# Mutating a nanobody against a DUF7674 protein

An arginine on a helix, offering a positive charge, hydrogen-bond donors and a long hydrocarbon stem, was the most distinctive residue of this site. The target was a DUF7674 domain-containing protein from a Chloroflexota bacterium, possibly just one domain of it, and the binder was a nanobody. Every structure and binding outcome here was predicted by computer, and none was measured.

Target sequence: MIGRRDVEGLVLKTSRSFAVNKDRLDWSQEWSHSRQPHLYILAGIYVRHMIVLSARGRRQDFPAGFQLIEEMLLEGDDYVRELAIHGFLEGFQTSDRPDDFVPYLLPVSKWWWEELELFWDSKVESLGSSGRPKPAEMSHP

Starting nanobody: QVQLVESGGGLVQVGGSLRLSCVVSGSSDSSGFMGWYRQAPGKRREMVADIFRSGSTGYAGSVKGRFTISRDNAKKTSYLQMNNVKPEDTGVYYCRLIADRFYWGQGTQVTVSS

Numbering runs sequentially along each chain, without an antibody scheme. At the start, the binder's CDR2 loop faced that arginine, the target's Arg48, along with Glu30. CDR3 met the target's Tyr40, His86 and Glu90, and the framework reached its Thr94 and Trp120. Each round mutated the running best.

## 1. D50R + A99T + R101Y

These mutations severely compromised predicted affinity, leaving no reliable model of the complex. The binder's Asp50 in CDR2 had formed a salt bridge with the target's Arg48, whereas Ala99 and Arg101 in CDR3 had only brushed the target's Tyr40 region. Placing arginine opposite arginine was the likeliest problem, though it was not tested alone.

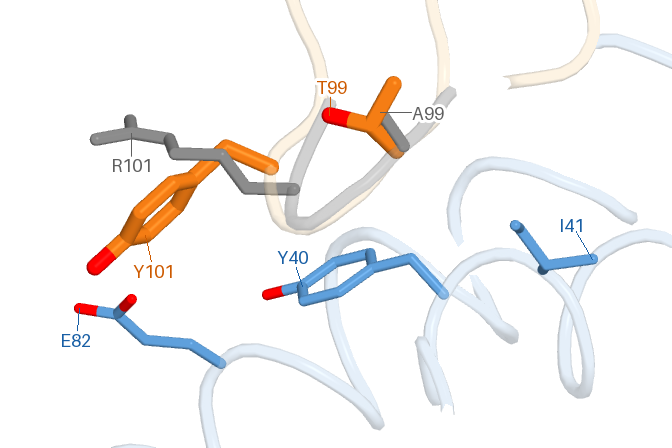
R101Y and A99T laid onto the earlier design's pose near Tyr40, Ile41 and Glu82, with old side chains gray, new ones orange and target residues blue. Each close-up shows one of several predicted models, with close polar atoms joined by dashes; the text follows the consensus of the predictions, so the two can differ.

## 2. F52L

For the F52L variant, predicted binding improved, making it the running best. In CDR2, Phe52 had lain against the target's Trp27, Glu30, Ile45 and Arg48, and leucine kept only Glu30. However, the binder's Phe33 gained the target's Ile45 and Arg48, and its Arg53 hydrogen-bonded to the target's His33. The smaller side chain may have let its neighbors settle closer.

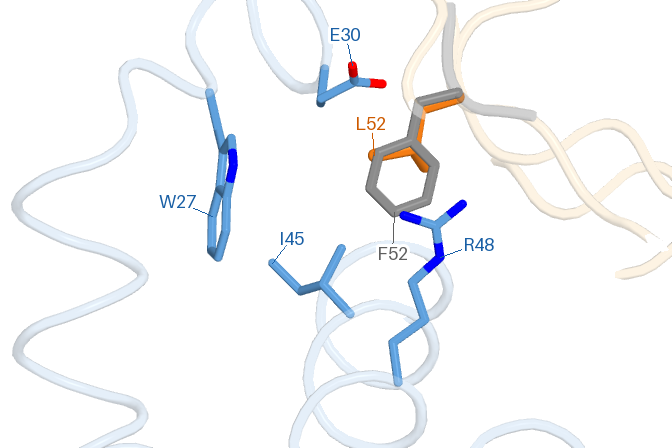
F52L beside the target's Trp27, Glu30, Ile45 and Arg48.

## 3. I51L + S56A + T57R

Between the running best and this CDR2 variant, the better predicted binder was the running best. Ser56 had hydrogen-bonded to the target's Arg48 through both backbone and side chain, while alanine merely grazed it. Leu51 made no lasting contact. Arg57 gained a backbone hydrogen bond to that arginine, and the binder's Arg53 a salt bridge to the target's Glu30. Losing serine's bonds may have outweighed these gains, but no mutation was isolated.

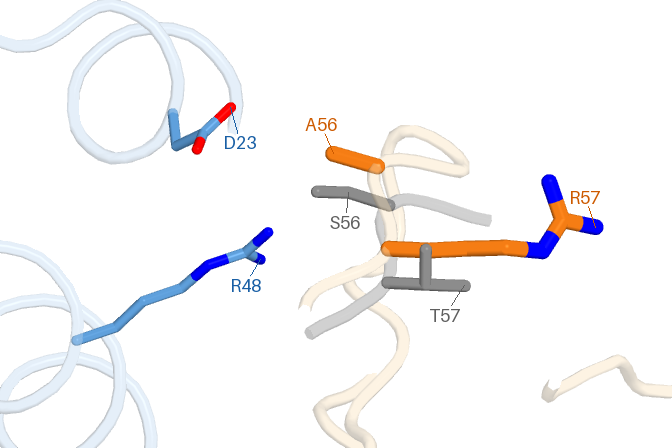
S56A and T57R near the target's Asp23 and Arg48.

## 4. L52Y

With L52Y, the modelled binder held the target less firmly. Tyrosine kept the contact with the target's Glu30 and added Arg48, but the binder's Phe33 lost that arginine, as did the backbone of its Ser56. Both aromatic residues had now trailed leucine here, suggesting that a ring crowded out neighboring contacts.

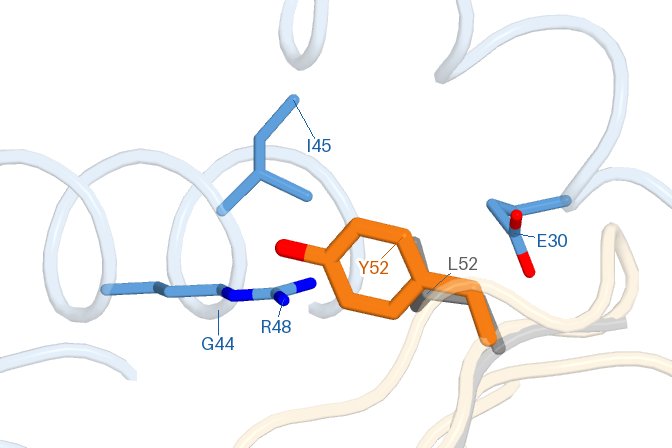
L52Y among the target's Glu30, Gly44, Ile45 and Arg48.

## 5. F33Y

With F33Y in place, predicted binding was weaker than for the running best. Phe33 in CDR1 had rested on the target's Gly44, Ile45 and Arg48. Tyrosine only skimmed Gly44, and the binder's Ser56 lost both its hydrogen bonds to the arginine. The added hydroxyl probably fitted poorly against this largely nonpolar helix face.

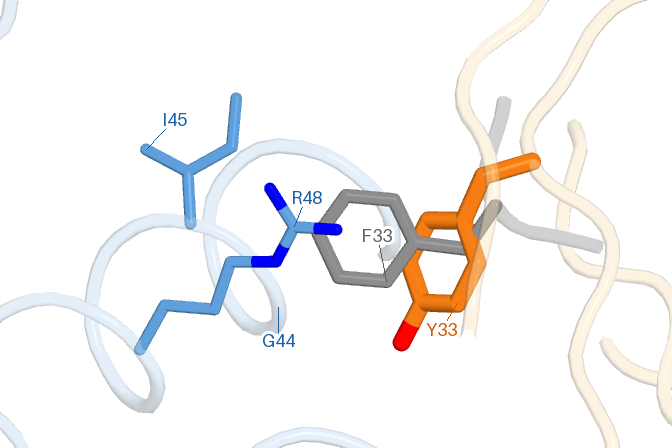
F33Y facing the target's Gly44, Ile45 and Arg48.

## 6. D29S + G32R + F33S

These CDR1 mutations sharply reduced predicted affinity, and the binder could not be placed with confidence. Asp29 had made no lasting contact, and Gly32 had lain just within reach of the target's Glu30 and Ile41. Removing the hydrophobic ring at 33 or adding bulk at 32 could each have been responsible.

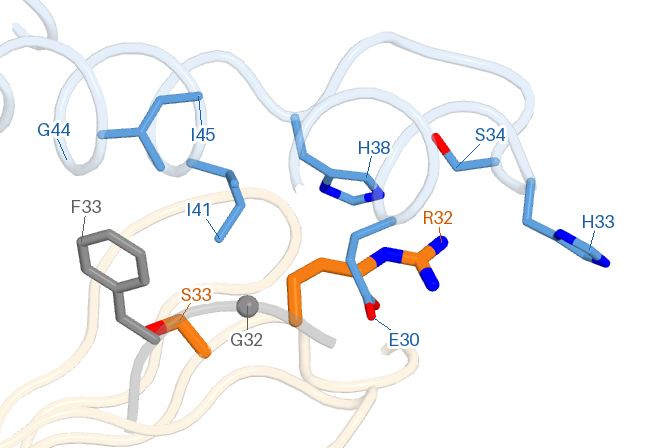
G32R and F33S with the target's Glu30, His33, Ile41, Gly44 and Ile45.

## 7. S56N

For the S56N variant, binding probably persisted unchanged, so the running best stayed. Asparagine reproduced serine's backbone and side-chain hydrogen bonds to the target's Arg48. Either small, neutral hydrogen-bond acceptor appeared to suit this CDR2 position.

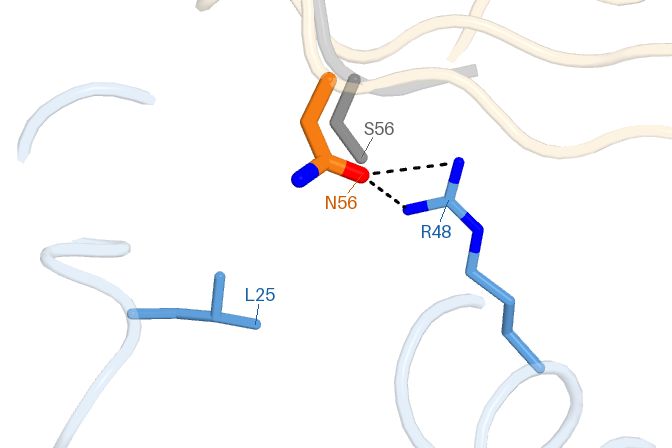
S56N near the target's Leu25 and Arg48.

## 8. D29E

Neither the running best nor the D29E variant was the better predicted binder, and aspartate was kept. The longer glutamate just reached the target's His33, while the binder's Arg53 lost its hydrogen bond to that histidine. This CDR1 position seemed too peripheral for the extra length to matter.

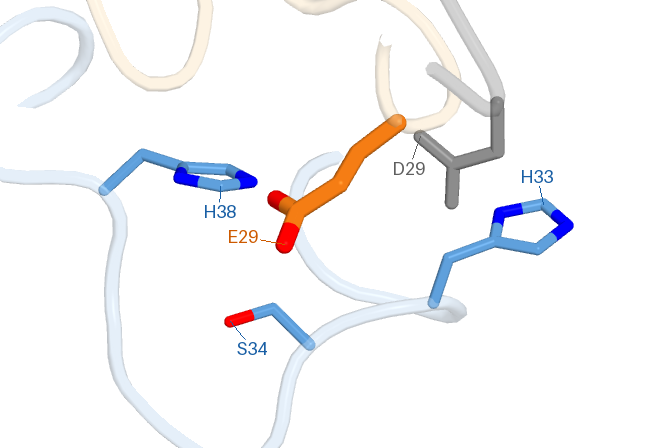
D29E near the target's His33, Ser34 and His38.

## 9. D50E

With D50E, the binder was predicted to hold the target about as firmly, and Asp50 remained. Glutamate preserved the salt bridge with the target's Arg48 and also lay against it, while other contacts were traded without net benefit. Negative charge apparently mattered more than length.

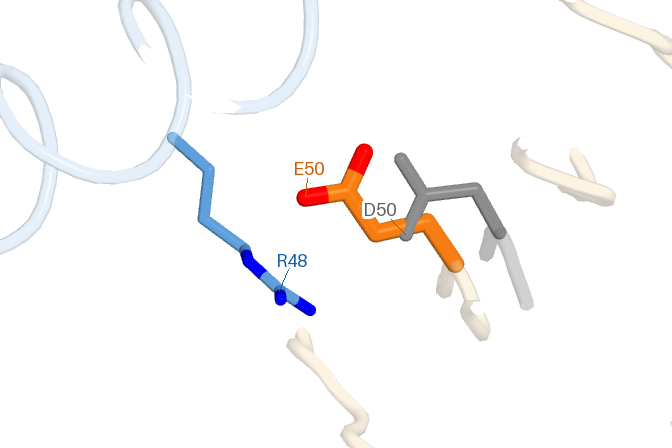
D50E opposite the target's Arg48.

## 10. G32Y

With G32Y in place, modelled binding was weaker. Glycine's light contacts with the target's Glu30 and Ile41 disappeared, and tyrosine found no steady partner. The binder's Ser56 also lost its side-chain bond to the target's Arg48. CDR1 may have needed glycine's small size or backbone freedom.

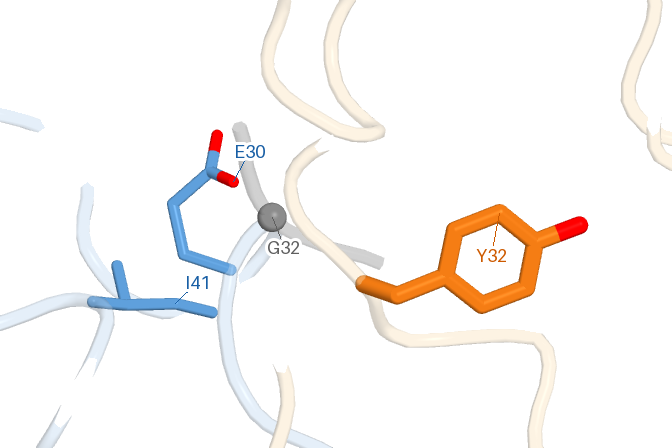
G32Y near the target's Glu30 and Ile41.

## 11. D50E + R96Y + D100F

These mutations greatly compromised predicted affinity, yielding no trustworthy binding arrangement. D50E alone had been harmless, which pointed toward CDR3. There, Arg96 had formed a salt bridge with the target's Glu90 and a hydrogen bond to its His86 backbone, while Asp100 had only brushed the surface. Tyrosine could not replace that ion pair, a plausible cause, although D100F may have contributed.

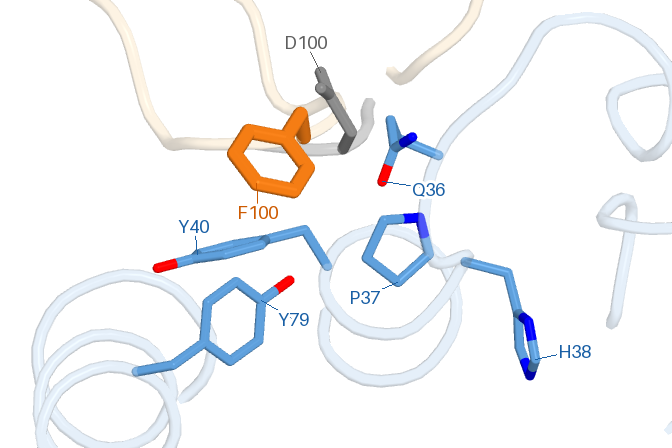
D100F beside the target's Gln36, Pro37, His38, Tyr40 and Tyr79.

## 12. D100E

For the D100E variant, computed binding improved, and it became the running best. Aspartate had lightly touched the target's His38, Tyr40 and Tyr79, and glutamate was similarly loose against Pro37, Tyr40 and Tyr79. These CDR3 contacts did not explain the gain.

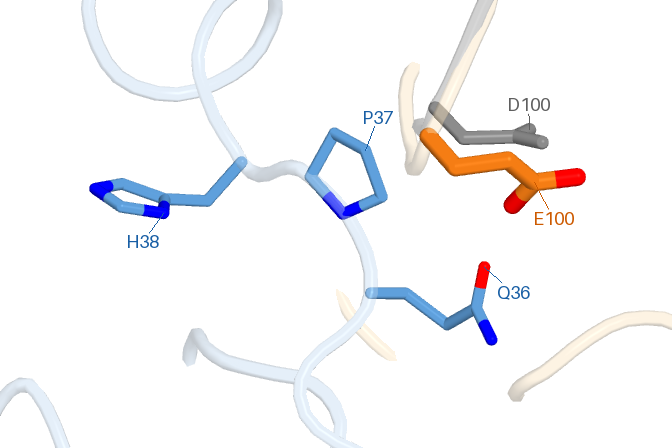
D100E near the target's Gln36, Pro37 and His38.

## 13. F102S

Between the running best and the F102S variant, the predictions favored neither, so phenylalanine stayed. Its ring in CDR3 had covered the target's Tyr40 and His86, whereas serine retained only Tyr40. The histidine contact seemed dispensable.

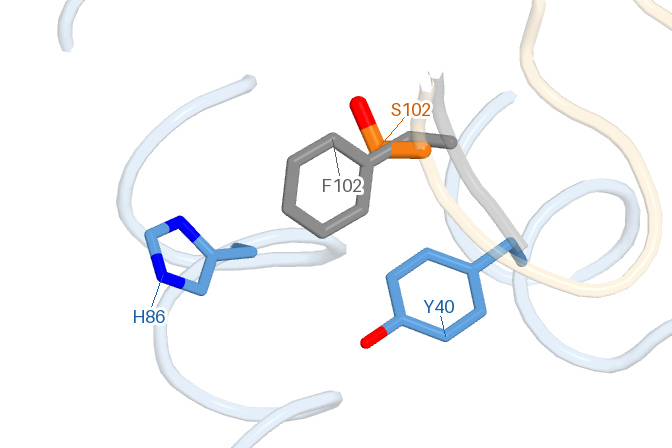
F102S beside the target's Tyr40 and His86.

## 14. S56E

With S56E, the modelled binder held the target less firmly. A salt bridge and packing against the target's Arg48 replaced serine's hydrogen bonds, but the binder's Phe33 lost the target's Ile41 and Arg48. With the binder's Asp50 already pairing with that arginine, a second acid may have added little while disturbing the fit.

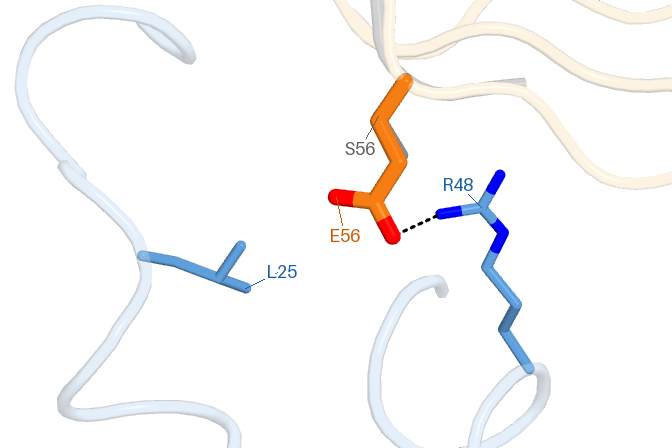
S56E near the target's Leu25 and Arg48.

## 15. F102Y

With F102Y in place, predicted binding was weaker. Tyrosine kept both contacts, with the target's Tyr40 and His86, and added a hydrogen bond to the histidine, yet the binder's Phe33 lost the target's Ile41. Since serine had been tolerated, the trouble was perhaps a hydroxyl at the ring's far end shifting the binder.

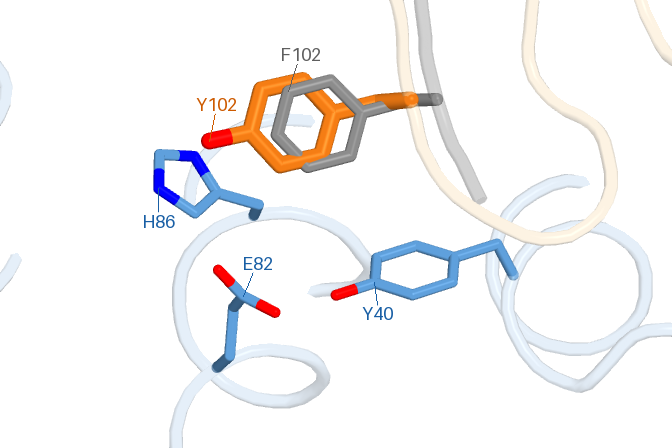
F102Y among the target's Tyr40, Glu82 and His86.

## 16. F33I + G58N + R101F

These mutations boosted predicted affinity and were carried forward together. Ile33 kept the target's Ile41 and Gly44 but gave up Ile45 and Arg48. Asn58 in CDR2 stayed loosely near that arginine. In CDR3, Phe101 settled against the target's Tyr40 and Glu82, where arginine had only skimmed Tyr40. The binder's Leu52 also shifted onto the target's Asp23 and Arg48, and its Arg53 formed a salt bridge with the target's Glu30. Better aromatic packing may have helped, but no single mutation could be credited.

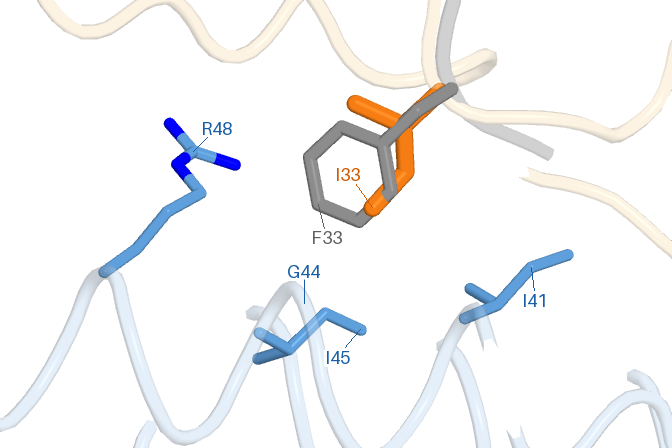
F33I facing the target's Ile41, Gly44, Ile45 and Arg48.

## 17. I98L

For the I98L variant, predicted binding improved, giving a new running best. Both side chains rested on the target's Tyr40, but with leucine the binder's Ala99 gained a backbone-to-backbone hydrogen bond with that tyrosine. The binder's Arg96 and Arg44 also bonded to the backbones of the target's His86 and Ser95, respectively, although some CDR2 bonds were lost. Moving the side-chain branch away from the backbone may have let CDR3 sit better.

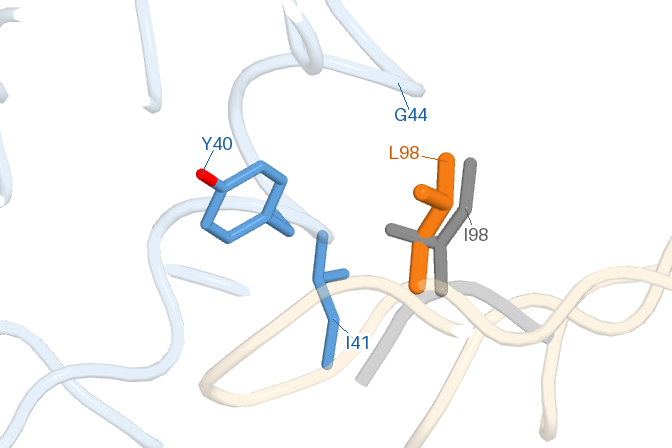
I98L beside the target's Tyr40, Ile41 and Gly44.

## 18. T57Q

The T57Q variant and the running best were predicted to bind about equally, and threonine stayed. Both residues only grazed the target's Arg48, so this CDR2 side chain appeared to contribute little.

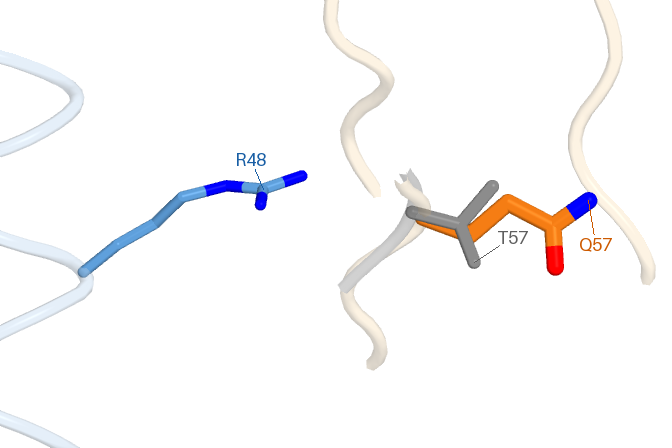
T57Q near the target's Arg48.

## What the target wants from a binder

The overall best came from round 17 and carried F33I + F52L + G58N + I98L + D100E + R101F. It was predicted to bind far better than the start, through a confidently modelled interface.

Final nanobody: QVQLVESGGGLVQVGGSLRLSCVVSGSSDSSGIMGWYRQAPGKRREMVADILRSGSTNYAGSVKGRFTISRDNAKKTSYLQMNNVKPEDTGVYYCRLLAEFFYWGQGTQVTVSS

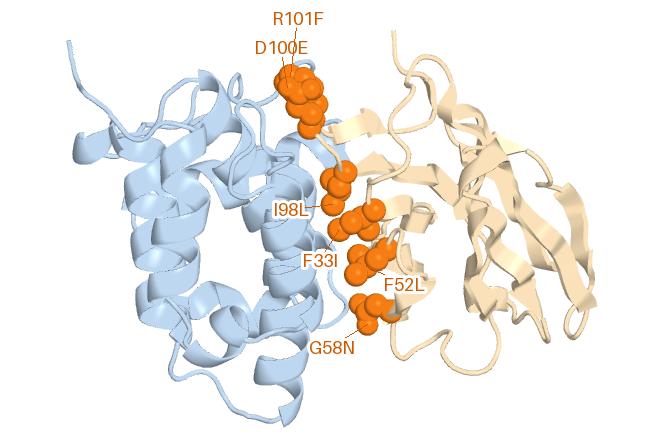
The final complex, with the target pale blue, the binder pale orange and the side chains that differ from the start as orange spheres.

Around the target's Arg48, the predictions favored an acid at binder position 50, a small neutral hydrogen-bonding residue at 56, and leucine over an aromatic at 52. They favored a nonpolar side chain at binder position 33, against the target's Ile41 and Gly44, with glycine at 32.

In CDR3, the favored design had Leu98 on the target's Tyr40, Phe101 on its Tyr79, and Arg96 paired with its Glu90. The binder's Glu100 ultimately formed a salt bridge with the target's Arg4. Framework contacts with the target's Thr94 and Trp120 persisted but were never tested.

The predictions argued against tyrosine at binder positions 32, 33, 52 and 102, and against glutamate at 56. Less directly, because several mutations came together, they warned against reversing the charge at 50 or removing Arg96.